Engineer: The target is the Listeria protein Lin1276.

Target sequence: METKNVELGSIMAFCVKSLKDIASNIKIYEKSVPTNFVSPSLYFPQPSVSGVGASLSSFKNICIWNIKVFDSDKVKAFKIAEVVRNAFYSKRLIIPVLKPDGEESGFFIRLKSVDIRDGDEFSKSIILNWDSYERYHTEAKMVISDENALQINGGLKNG

Starting binder: MEIDEEEIKRILKKHGVEEEIILEYDEEGDELDVVSWYKGKIVEVFLILNDEGEPEGYHSQKGDATPEDTKKLWNLAKDLAELFKKMLNQ

This is the structural model for those sequences.
Amino acid sequence: METKNVELGSIMAFCVKSLKDIASNIKIYEKSVPTNFVSPSLYFPQPSVSGVGASLSSFKNICIWNIKVFDSDKVKAFKIAEVVRNAFYSKRLIIPVLKPDGEESGFFIRLKSVDIRDGDEFSKSIILNWDSYERYHTEAKMVISDENALQINGGLKNG
Amino acid sequence: MEIDEEEIKRILKKHGVEEEIILEYDEEGDELDVVSWYKGKIVEVFLILNDEGEPEGYHSQKGDATPEDTKKLWNLAKDLAELFKKMLNQ
């Protein structure tokens, strides 16, 4: 989770950095939230991902990340969410992609939107929306579609 | 705005980027997203208007990129931003 997706790591780092002046050591939860969670805290669950075709060789992942800000003080929870949202919009939703060592790569991610929604009694939601393009996997050898139903010498290995 | 897809492909080819292209234009924001592939990795250049109303291009690539690749893709973004400016003024 924390090491596999460059986009998620870059977005999370930007969220945390945006809070350096008001909550520099805010508690982060990623896998689960204990019943006695710390306030304030952020929870980064897995994002929702749905896919649509984009081209003959690619598809688009539509990504929605519902981040939670936990605080028993409703005003403070909203303030934290507002600081995060305003930071994204001050950069026009363009944030740097980070390398594994935390240095900027020189590349960027553009978010489509960052919205604040009510959560439960002790939380605010920050809803992050972006697209992520992927190429369809290519087998190690030539692929024949089922419509062609042709037999080829050498066959195809699944990778 | 009328999108000159053939000129976009010409610019991509000039920079060694593949001809297979995805274009998404958002009329409300005057934003154009150009997606293709460079060395088998996704290249995305999103073209927007800055605070001064001038076109800017930003690039994205997932995975490892060398400093040389980063510079080449920045040059691509600049060329696409100039084209975007022309298309917006038509």

Analyst: All structures and changes in binding discussed here are predicted, not measured.

Engineer: Trial 1 is V35F/F46S. Binder Val35 rests on target Tyr133, and binder Phe46 on target Arg110. Which binds more tightly, the variant or the start?

Analyst: The start is predicted to, and remains the parent. The variant has no reliable pose, so contacts cannot explain the loss.

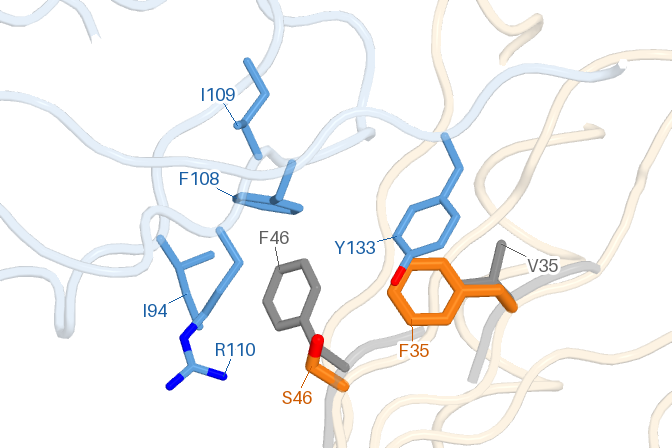
V35F/F46S near target Arg110 and Tyr133, with old side chains gray, new ones orange and target residues blue. Here and below, any dashes link polar atoms that lie close in one sampled model; the description keeps to bonds found in a majority of the models.

Engineer: Next is E20D/H59P. Glu20 hydrogen-bonds to target Ser55 and Ser57 and pairs with Arg135; His59 touches target Phe107. Would this bind less well than the parent?

Analyst: No, it is predicted to bind better, and becomes the parent. The pose shifts: Asp20 only grazes target Ser57, while Pro59 keeps its Phe107 contact and adds a backbone hydrogen bond to target Phe108. Binder Trp74 now reaches target Gly106 and Phe108. Closer strand pairing may help, though neither mutation is isolated.

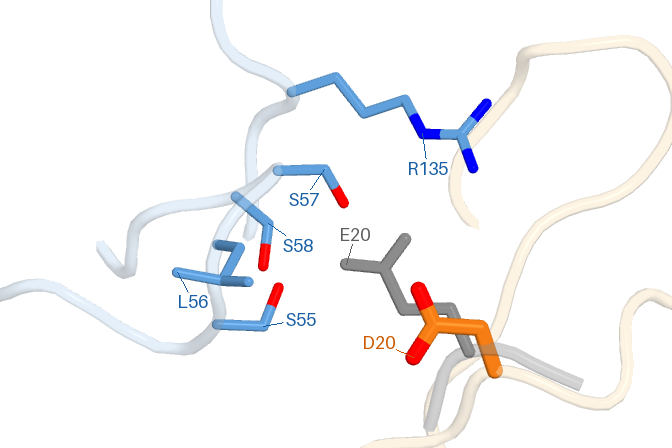
E20D beside target Ser55, Ser57 and Arg135.

Engineer: In N50H/D51K, both old residues just brush target Arg92. Do these mutations weaken binding?

Analyst: Yes, predicted binding is weaker. Neither replacement holds a contact, and the pose moves, costing binder Leu49 its backbone bond to target Arg92. Added positive charge near that arginine may be unwelcome.

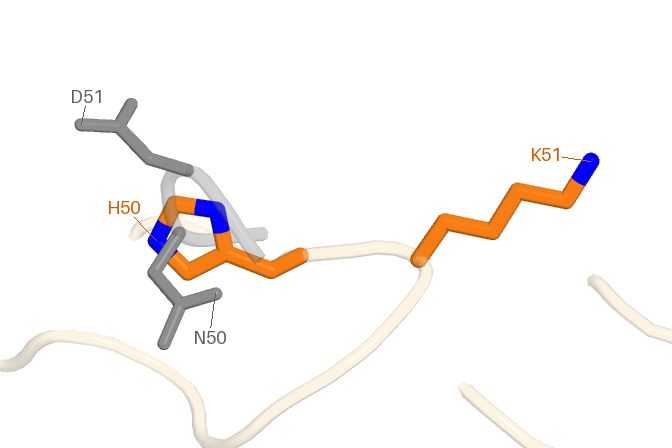
N50H/D51K, with the old binder overlaid on the new pose and no target residue close enough to draw.

Engineer: E18D shortens a loop residue salt-bridged to target Arg135. Can it out-bind the parent?

Analyst: No, the prediction is a tie, so Glu18 stays. Asp18 loses the bridge, which seems dispensable or is offset by binder Lys62 reaching target Ser132.

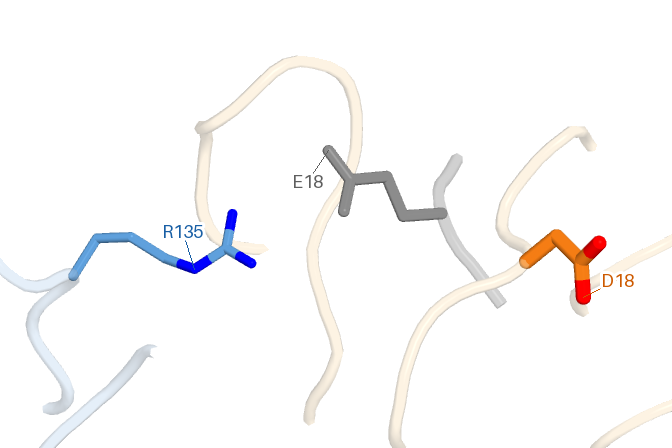
E18D with target Arg135.

Engineer: Take E31R/F46W. Glu31 pairs with target Arg110, and Phe46 lies against target Ile109 and Arg110. Is this a stronger binder or a weaker one?

Analyst: A far weaker one, as modelled. Trp46 adds contacts with target Ile94 and Phe108, but Arg31 puts positive charge beside target Arg110. Repulsion is plausible, though tryptophan's bulk could also contribute.

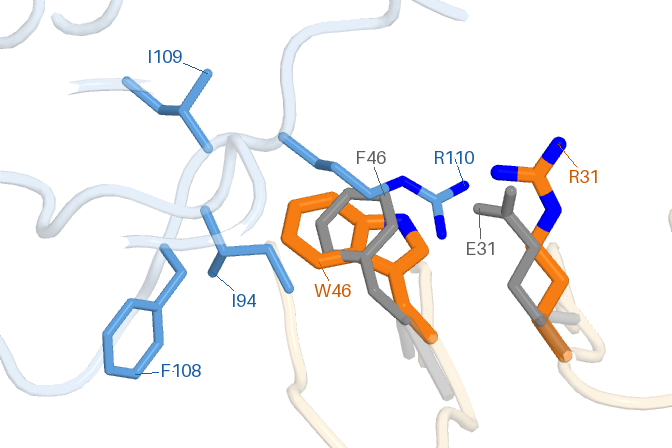
E31R/F46W with target Ile94, Phe108, Ile109 and Arg110.

Engineer: For I48N/P59I, Ile48 sits on target Arg92 and Ile94, and Pro59 meets target Phe107 and Phe108. Which binds more tightly, variant or parent?

Analyst: The prediction favors the parent. Ile59 preserves proline's contacts, whereas Asn48 hardly reaches its neighbors. Lost nonpolar packing at 48 is a possible cause.

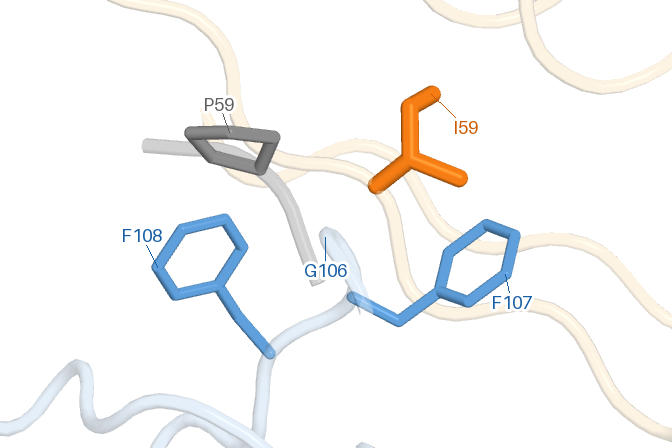
P59I beside target Gly106, Phe107 and Phe108.

Engineer: In I42P/T70V, strand residue Ile42 touches target Tyr133 and Glu134, and helix residue Thr70 touches target Phe107. Would this bind less well?

Analyst: No, computed binding improves, and both mutations carry forward. Pro42 retains target Tyr133, Val70 retains target Phe107, and binder Asp20 gains bonds to target Ser57 and Arg135. Replacing a hydroxyl with a methyl may suit the aromatic ring, but either mutation could be responsible.

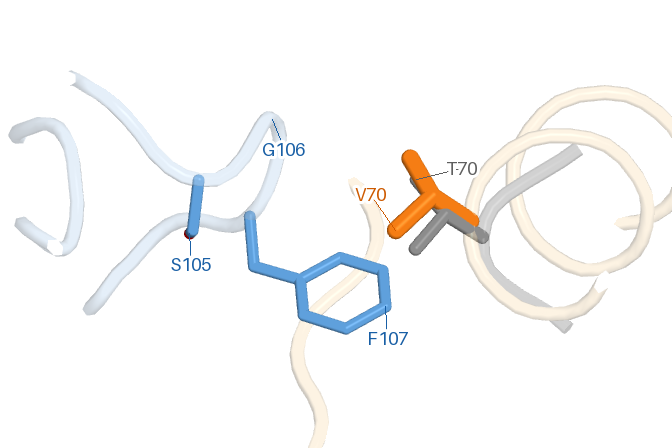
T70V near target Ser105, Gly106 and Phe107.

Engineer: I48W enlarges the strand residue lying on target Arg92 and Ile94. Does it make a weaker binder?

Analyst: Yes, in the prediction. Trp48 touches the same pair, while target Arg92 trades its salt bridge from binder Asp51 to Glu31. Together with the asparagine variant, this suggests a preference for moderate, nonpolar bulk.

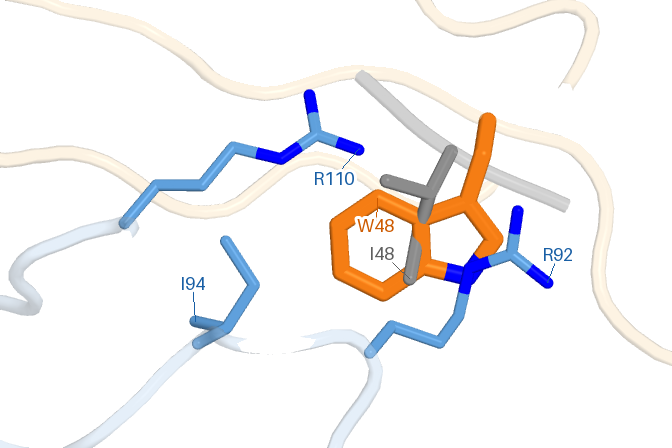
I48W with target Arg92, Ile94 and Arg110.

Engineer: Q61Y replaces a fourth-strand glutamine resting on target Phe107. Can it out-bind the parent?

Analyst: Yes, it is predicted to, and becomes the parent. Tyr61 meets the same phenylalanine, probably offering it a broader, aromatic surface. Binder Leu49 also regains its backbone bond to target Arg92.

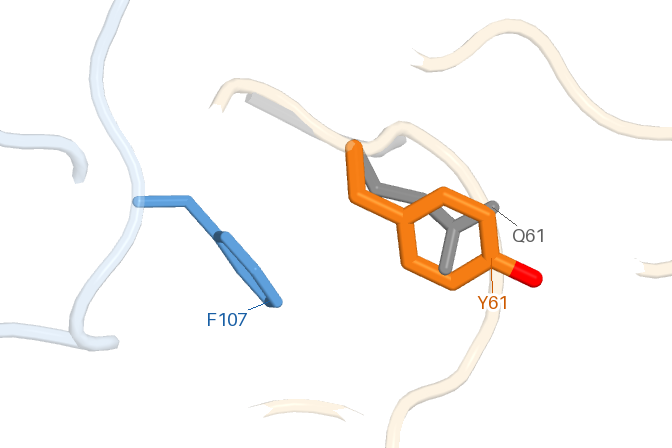
Q61Y beside target Phe107.

Engineer: Consider K41H/W74Q. Lys41 has no lasting contact; helix residue Trp74 bonds to target Gly106's backbone and leans on Phe108. Is the variant stronger or weaker?

Analyst: Neither; predicted binding is equivalent, and the parent stays. His41 remains unengaged and Gln74 merely skims target Gly106, so the tryptophan's contacts appear to add little.

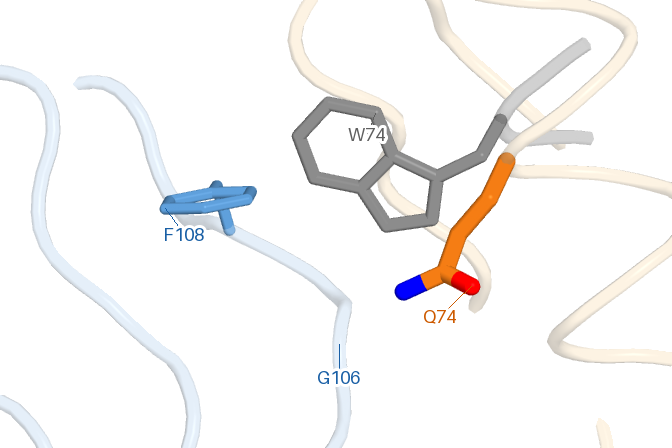
W74Q with target Gly106 and Phe108.

Engineer: A65V alters a loop alanine touching target Phe107. Which holds the target more tightly, variant or parent?

Analyst: They look equivalent in the prediction, so Ala65 stays. Val65 touches the same ring. Binder Lys62 gains contacts while binder Phe46 and Asp33 lose some, perhaps cancelling out.

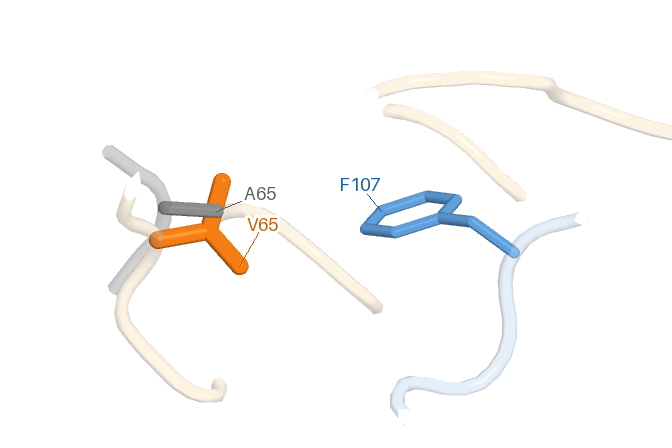
A65V beside target Phe107.

Engineer: Now W37Q/K62Y. Trp37 covers target Ser58, Glu134 and Arg135. Lys62 touches target Thr3, pairs with Glu7 and hydrogen-bonds to Ser132 and the Tyr133 backbone. Would this bind less well?

Analyst: Yes, it is expected to. Gln37 hydrogen-bonds to target Ser57 and Arg135, while Tyr62 lies against target Thr3, Glu7 and Val97 without lysine's polar bonds. Losing either the charge or tryptophan's broad face could explain it.

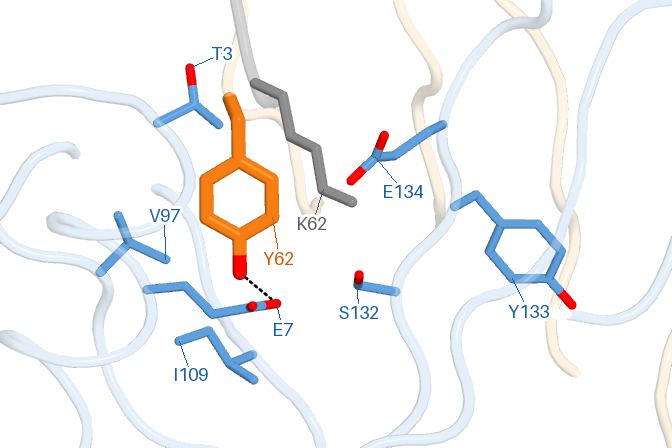
K62Y among target Thr3, Glu7, Val97 and Ser132.

Engineer: In V35A/P59K, Val35 contacts target Tyr133, and Pro59 contacts target Phe107 and Phe108. Does this weaken the binder?

Analyst: Yes, predicted binding is far weaker. No dependable pose emerges, leaving the new contacts and the cause uncertain.

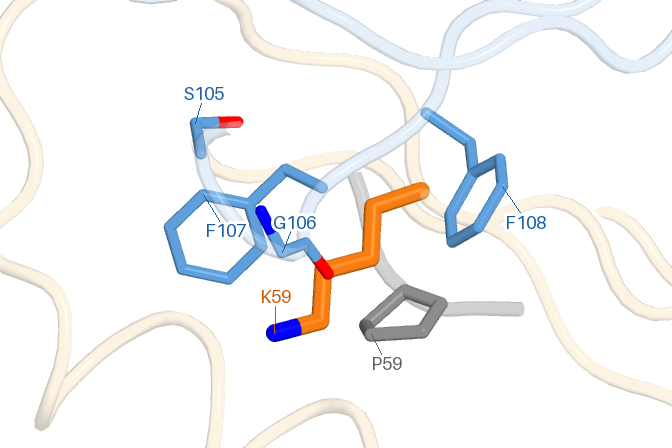
P59K overlaid on the parent's pose, near target Phe107 and Phe108.

Engineer: D33V/W74Q replaces Asp33, salt-bridged to target Arg110, and Trp74, which meets target Gly106 and Phe108. Can it out-bind the parent?

Analyst: No, it ties in the prediction and is not kept. Val33 makes no persistent contact, and Gln74 again just grazes target Gly106. Binder Glu31 may be partner enough for the arginine.

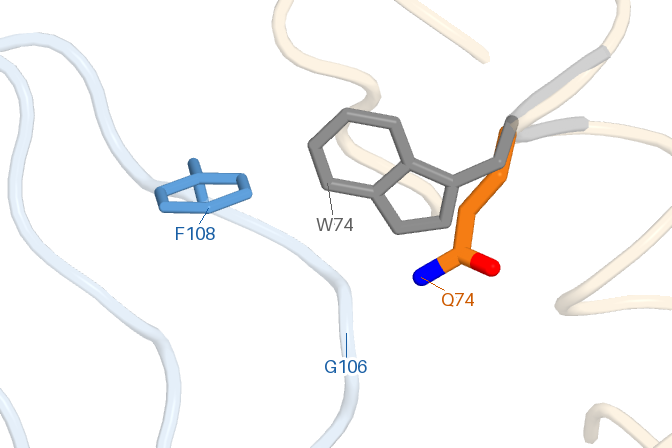
W74Q near target Gly106 and Phe108.

Engineer: With S60V/Y61I, Ser60 hydrogen-bonds to target Phe108's backbone, and Tyr61 rests on target Phe107. Is the result stronger or weaker?

Analyst: Much weaker, as computed. Both replacements touch those same residues, but valine has no hydroxyl for the bond and isoleucine has no ring. Binder Phe46 also loses packing. Any of these losses could matter.

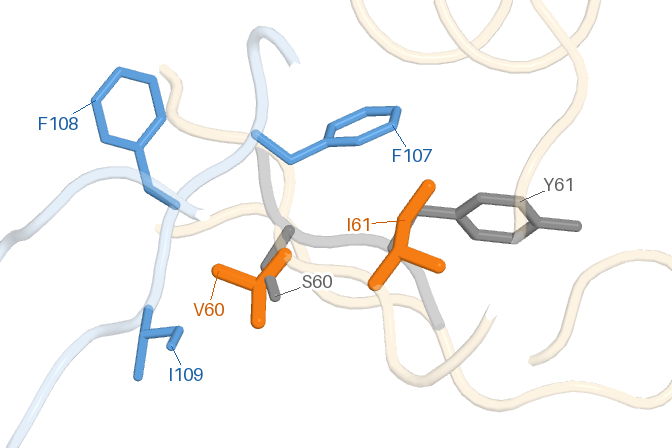
S60V/Y61I with target Phe107, Phe108 and Ile109.

Engineer: In I22M/P59L, Ile22 nestles against target Ala54, Ser55 and Tyr133, and Pro59 against target Phe107 and Phe108. Which binds more tightly, variant or parent?

Analyst: The parent, by prediction. Met22 loses target Ser55; Leu59 keeps the backbone bond to target Phe108 but not the packing. Binder Val70 and Leu73 also leave target Phe107, suggesting a looser fit.

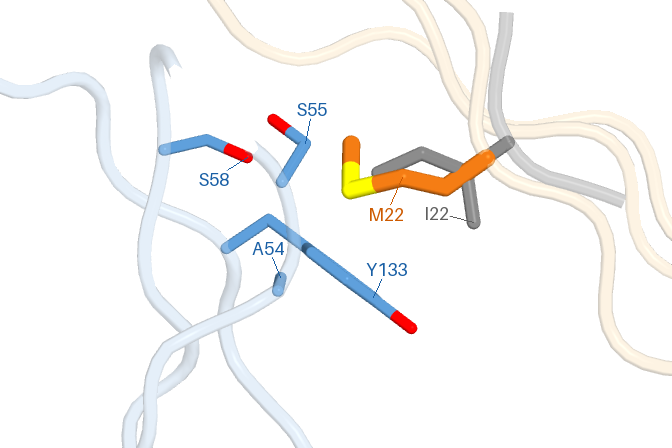
I22M beside target Ala54, Ser55 and Tyr133.

Engineer: P59Q changes only the proline that meets target Phe107 and Phe108. Would it bind less well?

Analyst: No, modelled binding is about the same, so Pro59 stays. Gln59 keeps both contacts and the backbone bond, and bonds to target Gly106 as binder Trp74 lets go of it. Proline itself seems unnecessary if the fit is preserved.

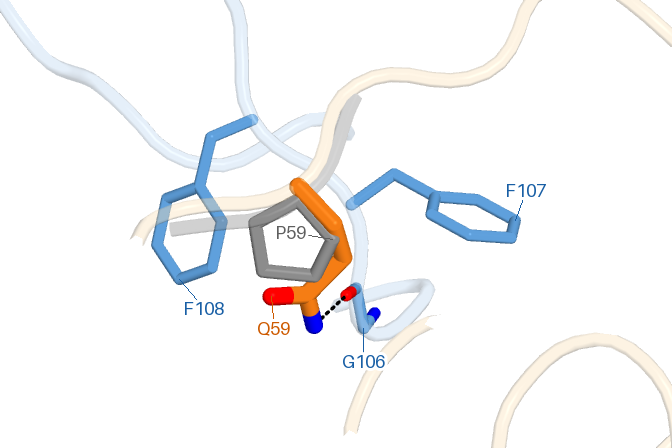
P59Q with target Gly106, Phe107 and Phe108.

Engineer: Which design ranks highest overall?

Analyst: The one carrying E20D/I42P/H59P/Q61Y/T70V, predicted to bind far better than the start, with a confidently modelled interface.

Its sequence: MEIDEEEIKRILKKHGVEEDIILEYDEEGDELDVVSWYKGKPVEVFLILNDEGEPEGYPSYKGDATPEDVKKLWNLAKDLAELFKKMLNQ

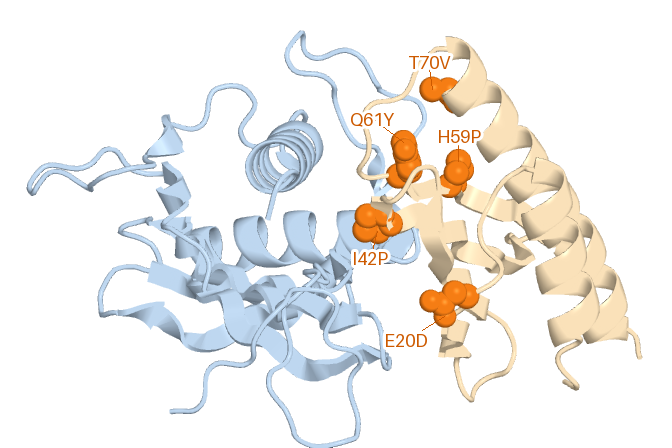
The final complex, with the target pale blue, the binder pale orange and side chains differing from the start as orange spheres.

Engineer: What does this target want from a binder?

Analyst: The predictions favor a strand bonded to target Phe108's backbone through binder residue 59 and Ser60, with aromatic or nonpolar side chains around target Phe107. Binder Tyr61 has the clearest support, as the only gain from a single mutation. Proline or glutamine suits 59, and isoleucine suits 48.

They also favor keeping binder Ile22, Val35 and Pro42 on target Tyr133, binder Phe46 and acidic Glu31 at target Arg110, binder Trp37 by target Arg135, and binder Lys62 opposite target Glu7, though that evidence comes from paired mutations. Binder positions 18, 33, 41, 65 and 74 tolerate the replacements tried. The predictions argue against positive charge near target Arg92 or Arg110, excess bulk at 48, and giving up the hydroxyl at 60 together with the ring at 61.